User: The target is a helix-turn-helix transcriptional regulator from Actinomadura.

Target sequence: MVVEPSAARRRLVMEGAVSGRGRLMAHGRVRLDAGKLRRLRLRRGLTVDGLAALTGGRVPARQLWEYEAGRRRCDPARYAQLCRALGVAPPELSEVGIAEAALSDLRHWAGLTADQAAGLLGVSSWSLLRAEREGRLPQGVGRGAFVVAAARAYMCSTRLVEVALRRAESRTTTRN

Starting minibinder sequence: PRWIERLVERAADAPDPEERFEELFREMEVRLRAAGVSDSEVLFLIYKAARAFKQELRRRARR

Modelled complex:
Amino acid sequence: MVVEPSAARRRLVMEGAVSGRGRLMAHGRVRLDAGKLRRLRLRRGLTVDGLAALTGGRVPARQLWEYEAGRRRCDPARYAQLCRALGVAPPELSEVGIAEAALSDLRHWAGLTADQAAGLLGVSSWSLLRAEREGRLPQGVGRGAFVVAAARAYMCSTRLVEVALRRAESRTTTRN
Amino acid sequence: PRWIERLVERAADAPDPEERFEELFREMEVRLRAAGVSDSEVLFLIYKAARAFKQELRRRARR
């Protein structure tokens, strides 16, 4: 962020429902693989309408068409619904392999937005997003405690959290 | 798989379930790698096992 807008302008920007960009960033950017989604749906013998019905309408057919076309970003809750409906673990629909999963990917696979995860971890959303990008934890947050808490919240192993955190740290160090 | 279910049960029955889970899965990881299972497959199995384990702990906590 190069420029901080004034409070009034910040309020207008933060009303992301109007712009869409601020709200979409807050909902998360799940790295859903459009090709894997389409292939898996077809392998199950499902139409787009059939898959939408399996989600109980939680993921409408129009959104599914857009996901398969790569034209819509999937939020974590809808991603979880798709995985549930197709009977697959979250990594199976991801652009990212398990070995390359970022901390944000682990969060998304748990069905959590940054706001939801931050609430569970007792940190601010800003601090969590910084940890995801840079591997830097908030002042006063122990690394071990964070790893245990995140693994619990994301329903994954501490090993995957540690690997993801180390990867984020490495990217920051390399850039510097 | 059936071994993930058994591993989850053994860990969940232990006095310190999360510590026991980490021990048991580290042991299984060694065996899987020795059997030639790729790093990616091992990590995927760890993900599935951890998810099943955490769900089981949540289920038991509600009782």
């Amino acid at each position: 962020m190069v420029v901080e807008p004034s409070a009034a302008r910040r309020r207008l920007v933060m009303e992301g429902a109007v712009s869409g960009r601020g709200r979409l960033m807050a909902h998360g950017r799940v790295r859903l693989d459009a090709g894997k989604l389409r292939r898996l749906r077809l392998r199950r013998g499902l139409t787009v309408d059939g898959l939408a019905a399996l989600t109980g309408g939680r993921v409408p057919a129009r959104q599914l068409w857009e996901y398969e076309a790569g034209r819509r970003r999937c939020d974590p809750a809808r991603y979880a619904q798709l995985c549930r409906a197709l009977g697959v673990a979250p990594p199976e629909l991801s652009e990212v392999g398990i070995a390359e999963a970022a901390l944000s990917d682990l969060r998304h696979w748990a069905g959590l937005t940054a706001d939801q995860a931050a609430g569970l971890l007792g940190v601010s959303s800003w601090s969590l997003l910084r940890a995801e990008r840079e591997g830097r934890l908030p002042q006063g947050v122990g690394r071990g405690a964070f790893v245990v808490a995140a693994a619990r919240a994301y329903m994954c192993s501490t090993r995957l959290v540690e690997v993801a955190l180390r990867r984020a740290e490495s990217r920051t160090t390399t850039r510097n | 798989p059936r071994w993930i279910e058994r591993l989850v049960e053994r860990a969940a029955d232990a006095p310190d379930p999360e510590e026991r889970f980490e021990e048991l899965f580290r042991e299984m990881e060694v065996r899987l790698r020795a059997a030639g299972v790729s790093d990616s497959e091992v990590l995927f199995l760890i993900y599935k096992a951890a998810r099943a384990f955490k769900q089981e702990l949540r289920r038991r906590a509600r009782r």

Reply: All structures and effects on binding here come from computation, not experiment.

User: Rate R51P: helps, hurts, or neutral?

Reply: It is predicted to hurt badly. Arg51, in the binder's third helix, lies against the target's Pro90 and Met155. Proline keeps only Met155 and may also strain the helix. Binder Glu22 gains a hydrogen bond to the target's backbone at Thr158, but binder Arg58 loses one at Arg152.

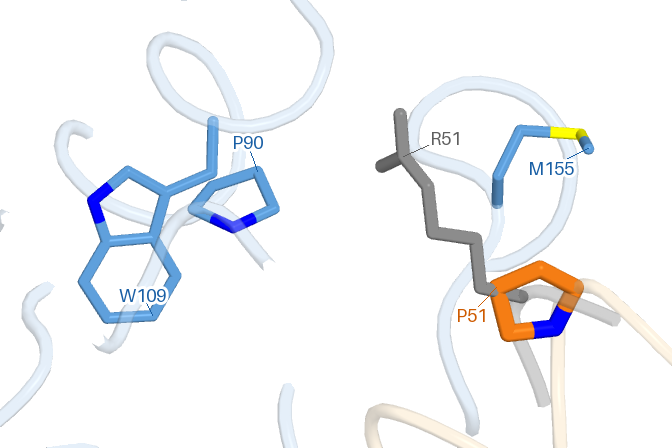
R51P near Pro90, Trp109 and Met155, with the old side chain gray, the new one orange and target residues blue. The close-ups each come from a single predicted structure, whose polar contacts are dashed; only those that persist from model to model count as bonds in the text.

User: What does I46V do to binding?

Reply: Nothing notable; predicted binding holds steady. Ile46, in the third helix, only grazes the target's Ser157 and Arg159, and the smaller valine still brushes Ser157. The starting design remains the baseline.

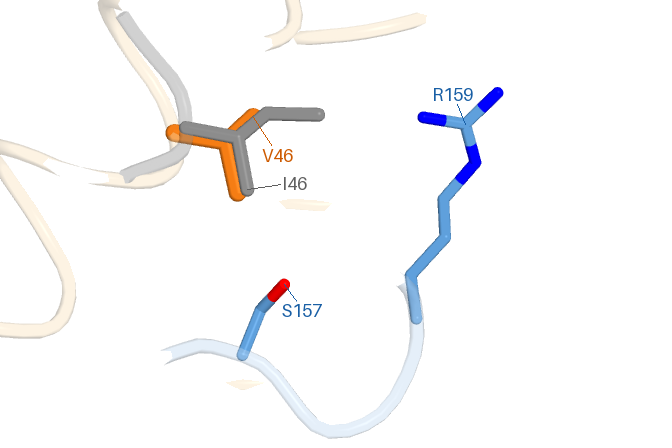
I46V beside target Ser157 and Arg159.

User: Thinking about Y47M for the binder. Worth it?

Reply: Probably not; binding is predicted to fall sharply. Tyr47 extends from the third helix into a largely nonpolar patch formed by target Pro90, Pro91, Ile98, Trp109, Cys156 and Leu160. The mutant cannot be placed reliably on the target, suggesting that a flexible chain is a poor replacement for the broad ring.

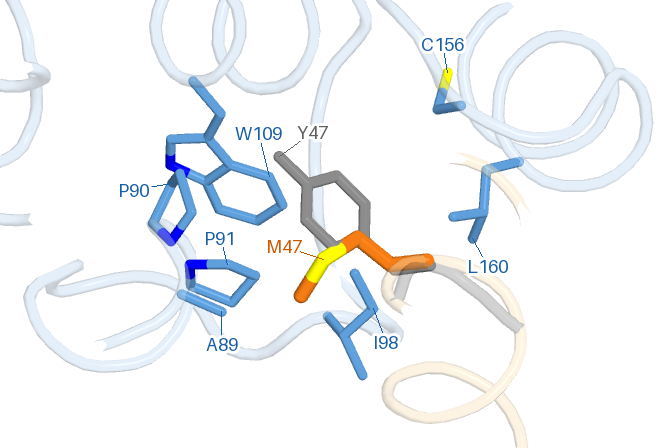
Y47M overlaid on the baseline pose, amid target residues including Pro90, Ile98 and Trp109.

User: Does Y47V/R51A help, hurt, or make no difference?

Reply: It hurts predicted binding severely. These substitutions shorten both the tyrosine in that patch and the arginine beside target Pro90 and Met155. No dependable bound arrangement emerges, and their separate effects are unknown.

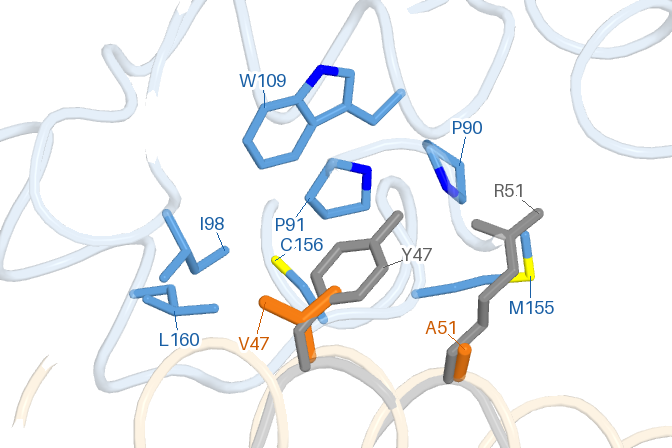
Y47V/R51A overlaid on the baseline pose, near target residues including Pro90, Trp109 and Met155.

User: What happens to binding with F44R/R51F?

Reply: It is predicted to weaken greatly. On the third helix, Phe44 rests against target Ala89, Pro91 and Glu92, whereas arginine meets Ile98 instead. Phe51 reaches target Ala89 and Pro90 but gives up Met155. Binder Leu43 also loses target Ile98, and binder Arg58 loses its hydrogen bond. Either substitution could be responsible.

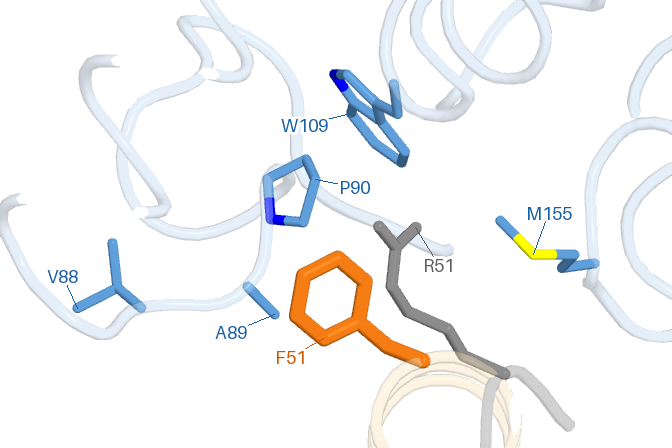
R51F from this pair, near target Val88, Ala89, Pro90, Trp109 and Met155.

User: Thinking about E22K/R51K. Worth it?

Reply: Probably not; a steep drop in binding is expected. Glu22, in the second helix, only skims target Thr158, and lysine reverses its charge. Lys51 keeps arginine's charge but lacks its flat guanidinium group. The mutant's placement is too uncertain for contacts to explain the drop.

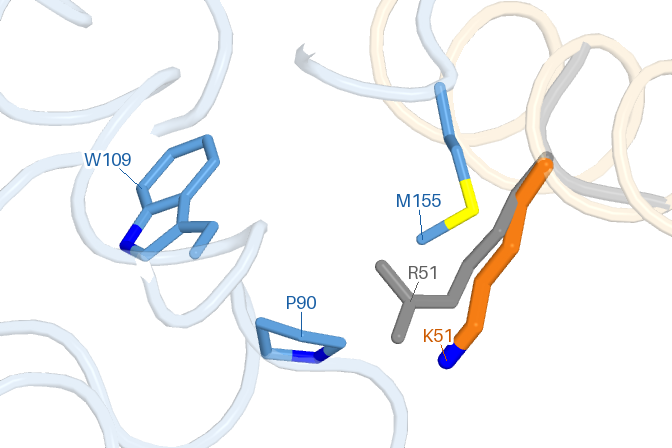
R51K from this pair, overlaid on the baseline pose near target Pro90, Trp109 and Met155.

User: Rate R51I: helps, hurts, or neutral?

Reply: It hurts, with a large predicted loss. Isoleucine loses target Pro90 and hardly reaches Met155, so a short, branched side chain seems a poor stand-in for arginine here. Binder Ile46 settles against target Ser157, but binder Arg58 again loses its hydrogen bond.

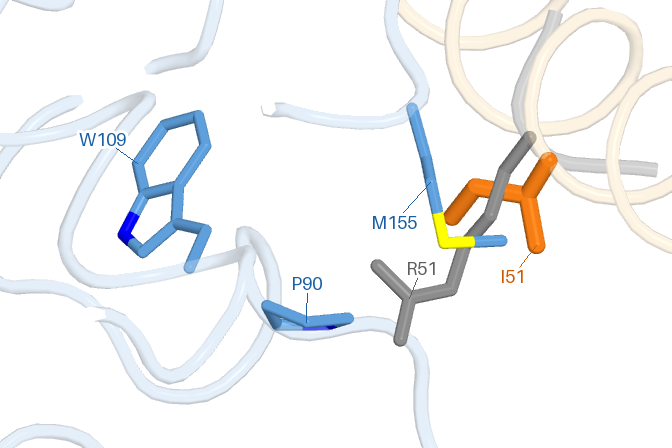
R51I beside target Pro90, Trp109 and Met155.

User: What does R58S do to binding?

Reply: Little; modelled binding stays about level. Arg58, late in the third helix, hydrogen-bonds to the backbone of target Arg152 and leans on Met155, while serine makes no lasting contact. Losing that bond therefore probably does not explain the earlier declines by itself. The baseline keeps Arg58.

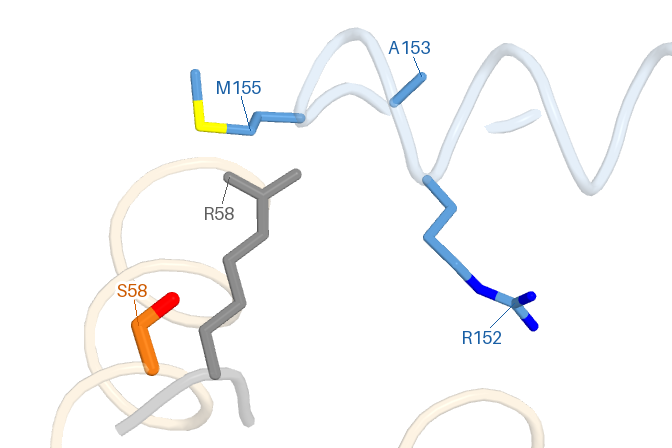
R58S beside target Arg152, Ala153 and Met155.

User: Would E22D/E29A be worth making?

Reply: Probably not; predicted binding falls a long way. In the second helix, Asp22 shortens a side chain at the edge of target Thr158, and Ala29 removes a salt bridge to target Arg159. That charge pair may matter, but the substitutions come together and the mutant has no trustworthy pose.

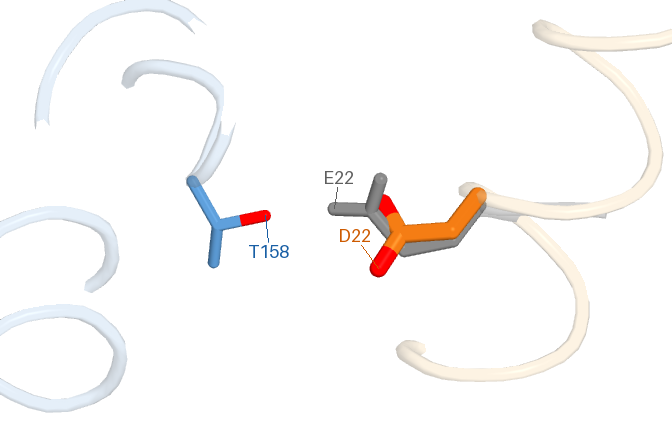
E22D from this pair, overlaid on the baseline pose near target Thr158.

User: Is R51L helpful, harmful, or neutral?

Reply: Harmful, according to the prediction, though less so than proline or isoleucine. Leucine holds on to target Met155 but loses Pro90, and binder Arg58's hydrogen bond disappears. In this baseline, arginine's reach across both target residues appears useful.

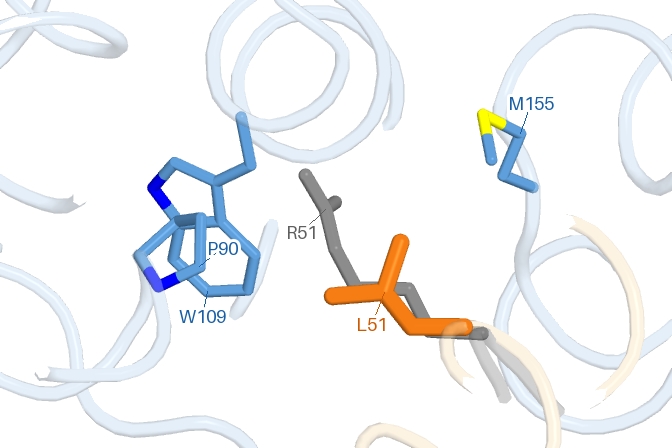
R51L beside target Pro90, Trp109 and Met155.

User: What does K54F do to binding?

Reply: It strengthens predicted binding greatly. Lys54, in the third helix, contacts target Met155, while phenylalanine covers both Met155 and Arg152. The ring probably offers a better surface for methionine and the nonpolar stretch of arginine. Binder Phe21 also gains contact with target Val148 and Ala151, and binder Glu18 adds a backbone hydrogen bond to target Arg152. This mutant becomes the baseline.

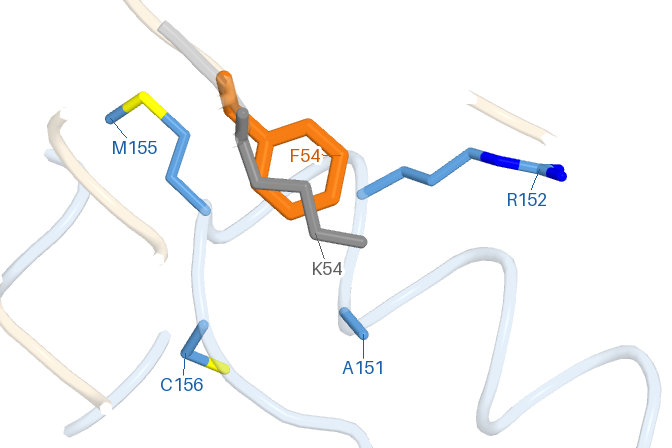
K54F beside target Ala151, Arg152, Met155 and Cys156.

User: Thinking about E22V. Worth it?

Reply: Not for binding; no real change is expected. Glu22 now sits against target Thr158, while valine only brushes Thr158 and Val148. Binder Phe21 and Phe25 lose contact with target Thr158 and Ser157, respectively, perhaps offset by binder Leu43 reaching target Leu160. Glu22 stays.

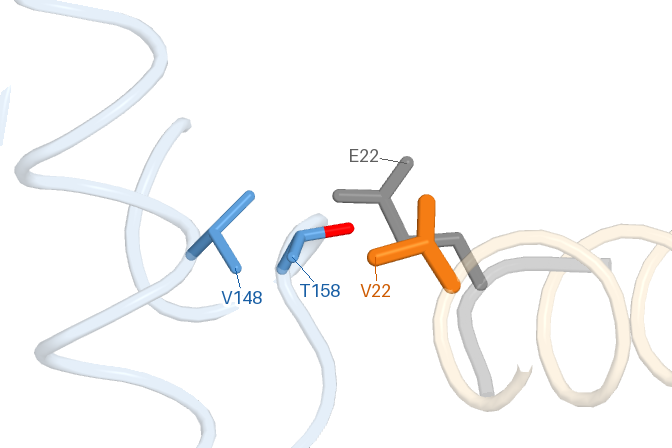
E22V beside target Val148 and Thr158.

User: Rate F21Y/R51L: helps, hurts, or neutral?

Reply: Neutral in the prediction, so neither is kept. Phe21, in the second helix, nestles against target Val148, Ala151, Arg152 and Thr158, whereas tyrosine makes only glancing contacts. Leu51 still touches target Met155 but loses Pro90 and the hydrogen bonds to the backbones of Trp109 and Met155. Among other shifts, binder Glu22 gains a hydrogen bond to target Thr158. The contacts do not explain why Leu51 is tolerated here when it is costly in the starting design.

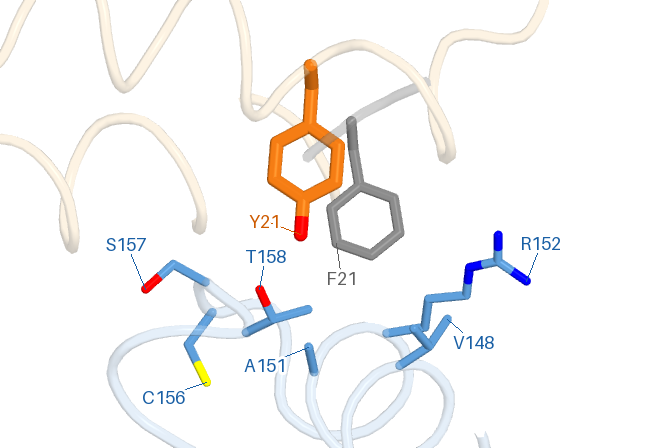
F21Y from this pair, near target residues including Val148, Ala151, Arg152 and Thr158.

User: How does A50I/R58I affect binding?

Reply: It weakens predicted binding. In the third helix, Ala50 touches target Cys156, and isoleucine adds Ser157. Ile58 gives up target Met155 and the hydrogen bonds to the backbones of Arg152 and Ala153. The contacts that binder Glu18 and Phe21 gained with K54F also vanish. Crowding at position 50 is plausible, but this pair does not isolate it.

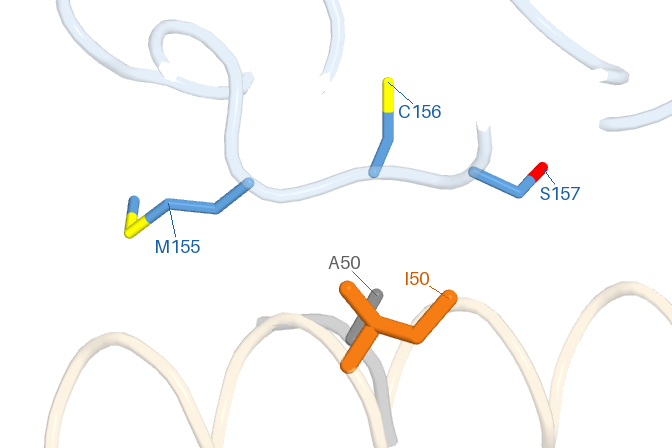
A50I from this pair, near target Met155, Cys156 and Ser157.

User: Is E18T/E29K worth a try?

Reply: Probably not; binding is expected to fall. On the second helix, Thr18 loses the salt bridge and backbone hydrogen bond to target Arg152, and Lys29 loses glutamate's faint contact with target Arg159. Binder Phe21 also slips off target Val148, Ala151 and Arg152. Acidic side chains likely suit these arginines better.

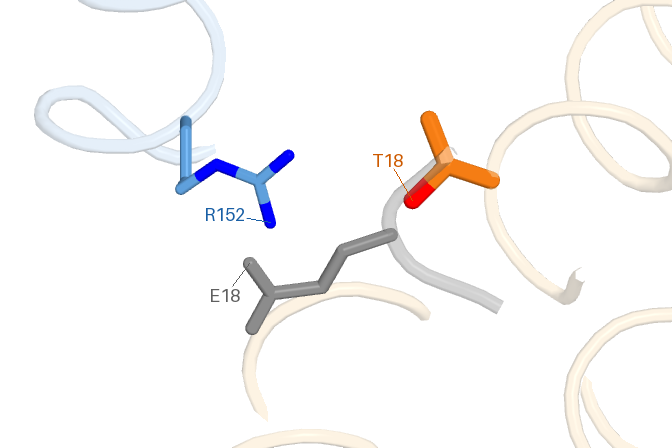
E18T from this pair, beside target Arg152.

User: Rate Y47L: helps, hurts, or neutral?

Reply: It hurts heavily in the prediction. Tyrosine spans the target's nonpolar patch around Trp109, while the leucine mutant has no reliable placement. Together with Y47M, this suggests that hydrophobicity alone is insufficient, and that the ring's size, shape or hydroxyl matters.

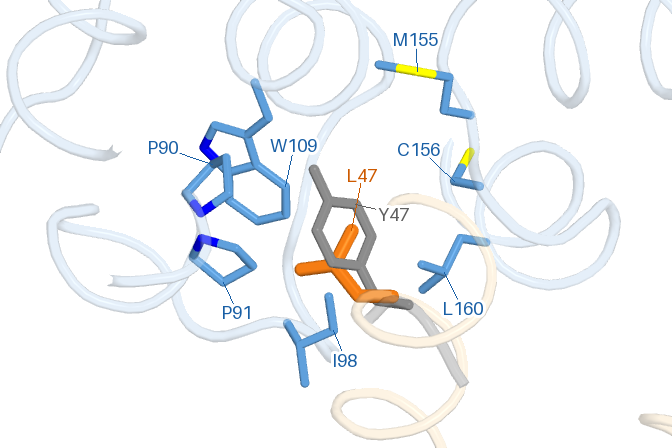
Y47L overlaid on the baseline pose, amid target residues including Pro90, Ile98, Trp109 and Leu160.

User: What does E19G/F25E do to binding?

Reply: It strengthens modelled binding, and both second-helix substitutions join K54F in the baseline. Glu19 only grazes target Arg152, and glycine makes no stable contact. Phe25 rests on target Ser157, whereas glutamate hydrogen-bonds to it, plausibly a better match for a small polar residue. Binder Glu22 gains a hydrogen bond to target Thr158 and binder Ala50 meets Ser157, although the contacts that Glu18 and Phe21 gained with K54F are lost. Neither substitution can be credited alone.

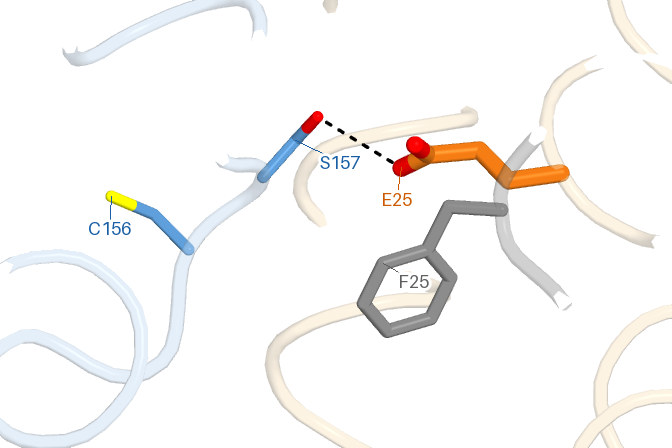
F25E from this pair, beside target Cys156 and Ser157.

User: Thinking about R63Q. Worth it?

Reply: Not for binding; the prediction is essentially unchanged. Position 63 lies in the binder's terminal loop, where neither arginine nor glutamine keeps contact with the target. The baseline stands.

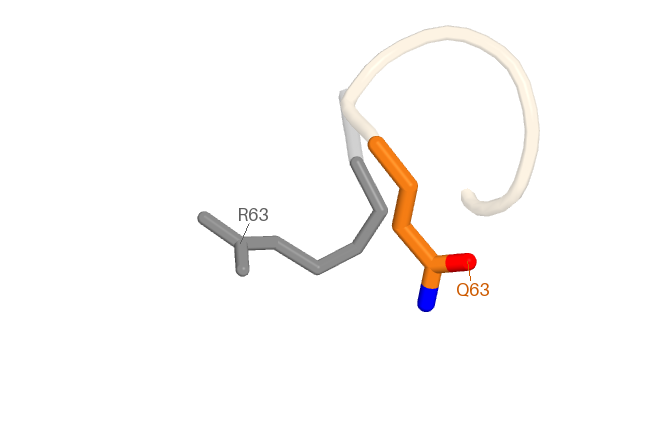
R63Q, with no target residue close enough to be drawn.

User: Which design comes out best overall?

Reply: The one carrying E19G/F25E/K54F. It has a confidently modelled interface and is predicted to bind far better than the starting design.

Final sequence: PRWIERLVERAADAPDPEGRFEELEREMEVRLRAAGVSDSEVLFLIYKAARAFFQELRRRARR

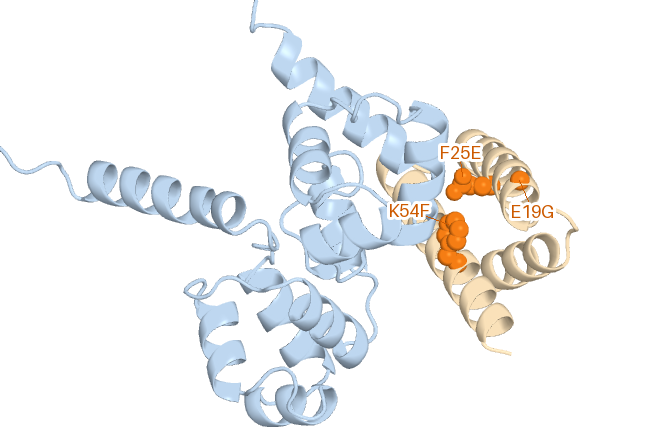
The final complex, with the target pale blue, the binder pale orange and side chains that differ from the start as orange spheres.

User: What does this target want from a binder?

Reply: The predictions favor a third helix that lays aromatic rings on the target: Tyr47 in the nonpolar patch around Trp109, and Phe54 against Ala151, Arg152 and Met155. Binder Leu43, Phe44 and a small Ala50 fill out that face. Arg51 is the safest choice for reaching target Pro90 and Met155 while hydrogen-bonding to the backbone of Trp109.

Along the second helix, they favor acidic side chains, though the support comes mostly from paired substitutions. Binder Glu18 and Glu29 form salt bridges with target Arg152 and Arg159, while binder Glu22 and Glu25 hydrogen-bond to target Thr158 and Ser157.

Binder positions 22, 46, 58 and 63 each tolerate the one substitution tried there alone. The predictions argue against aliphatic replacements for Tyr47, most changes to Arg51 and, less certainly, arginine at 44, extra bulk at 50 or removing the acids that face the target's arginines.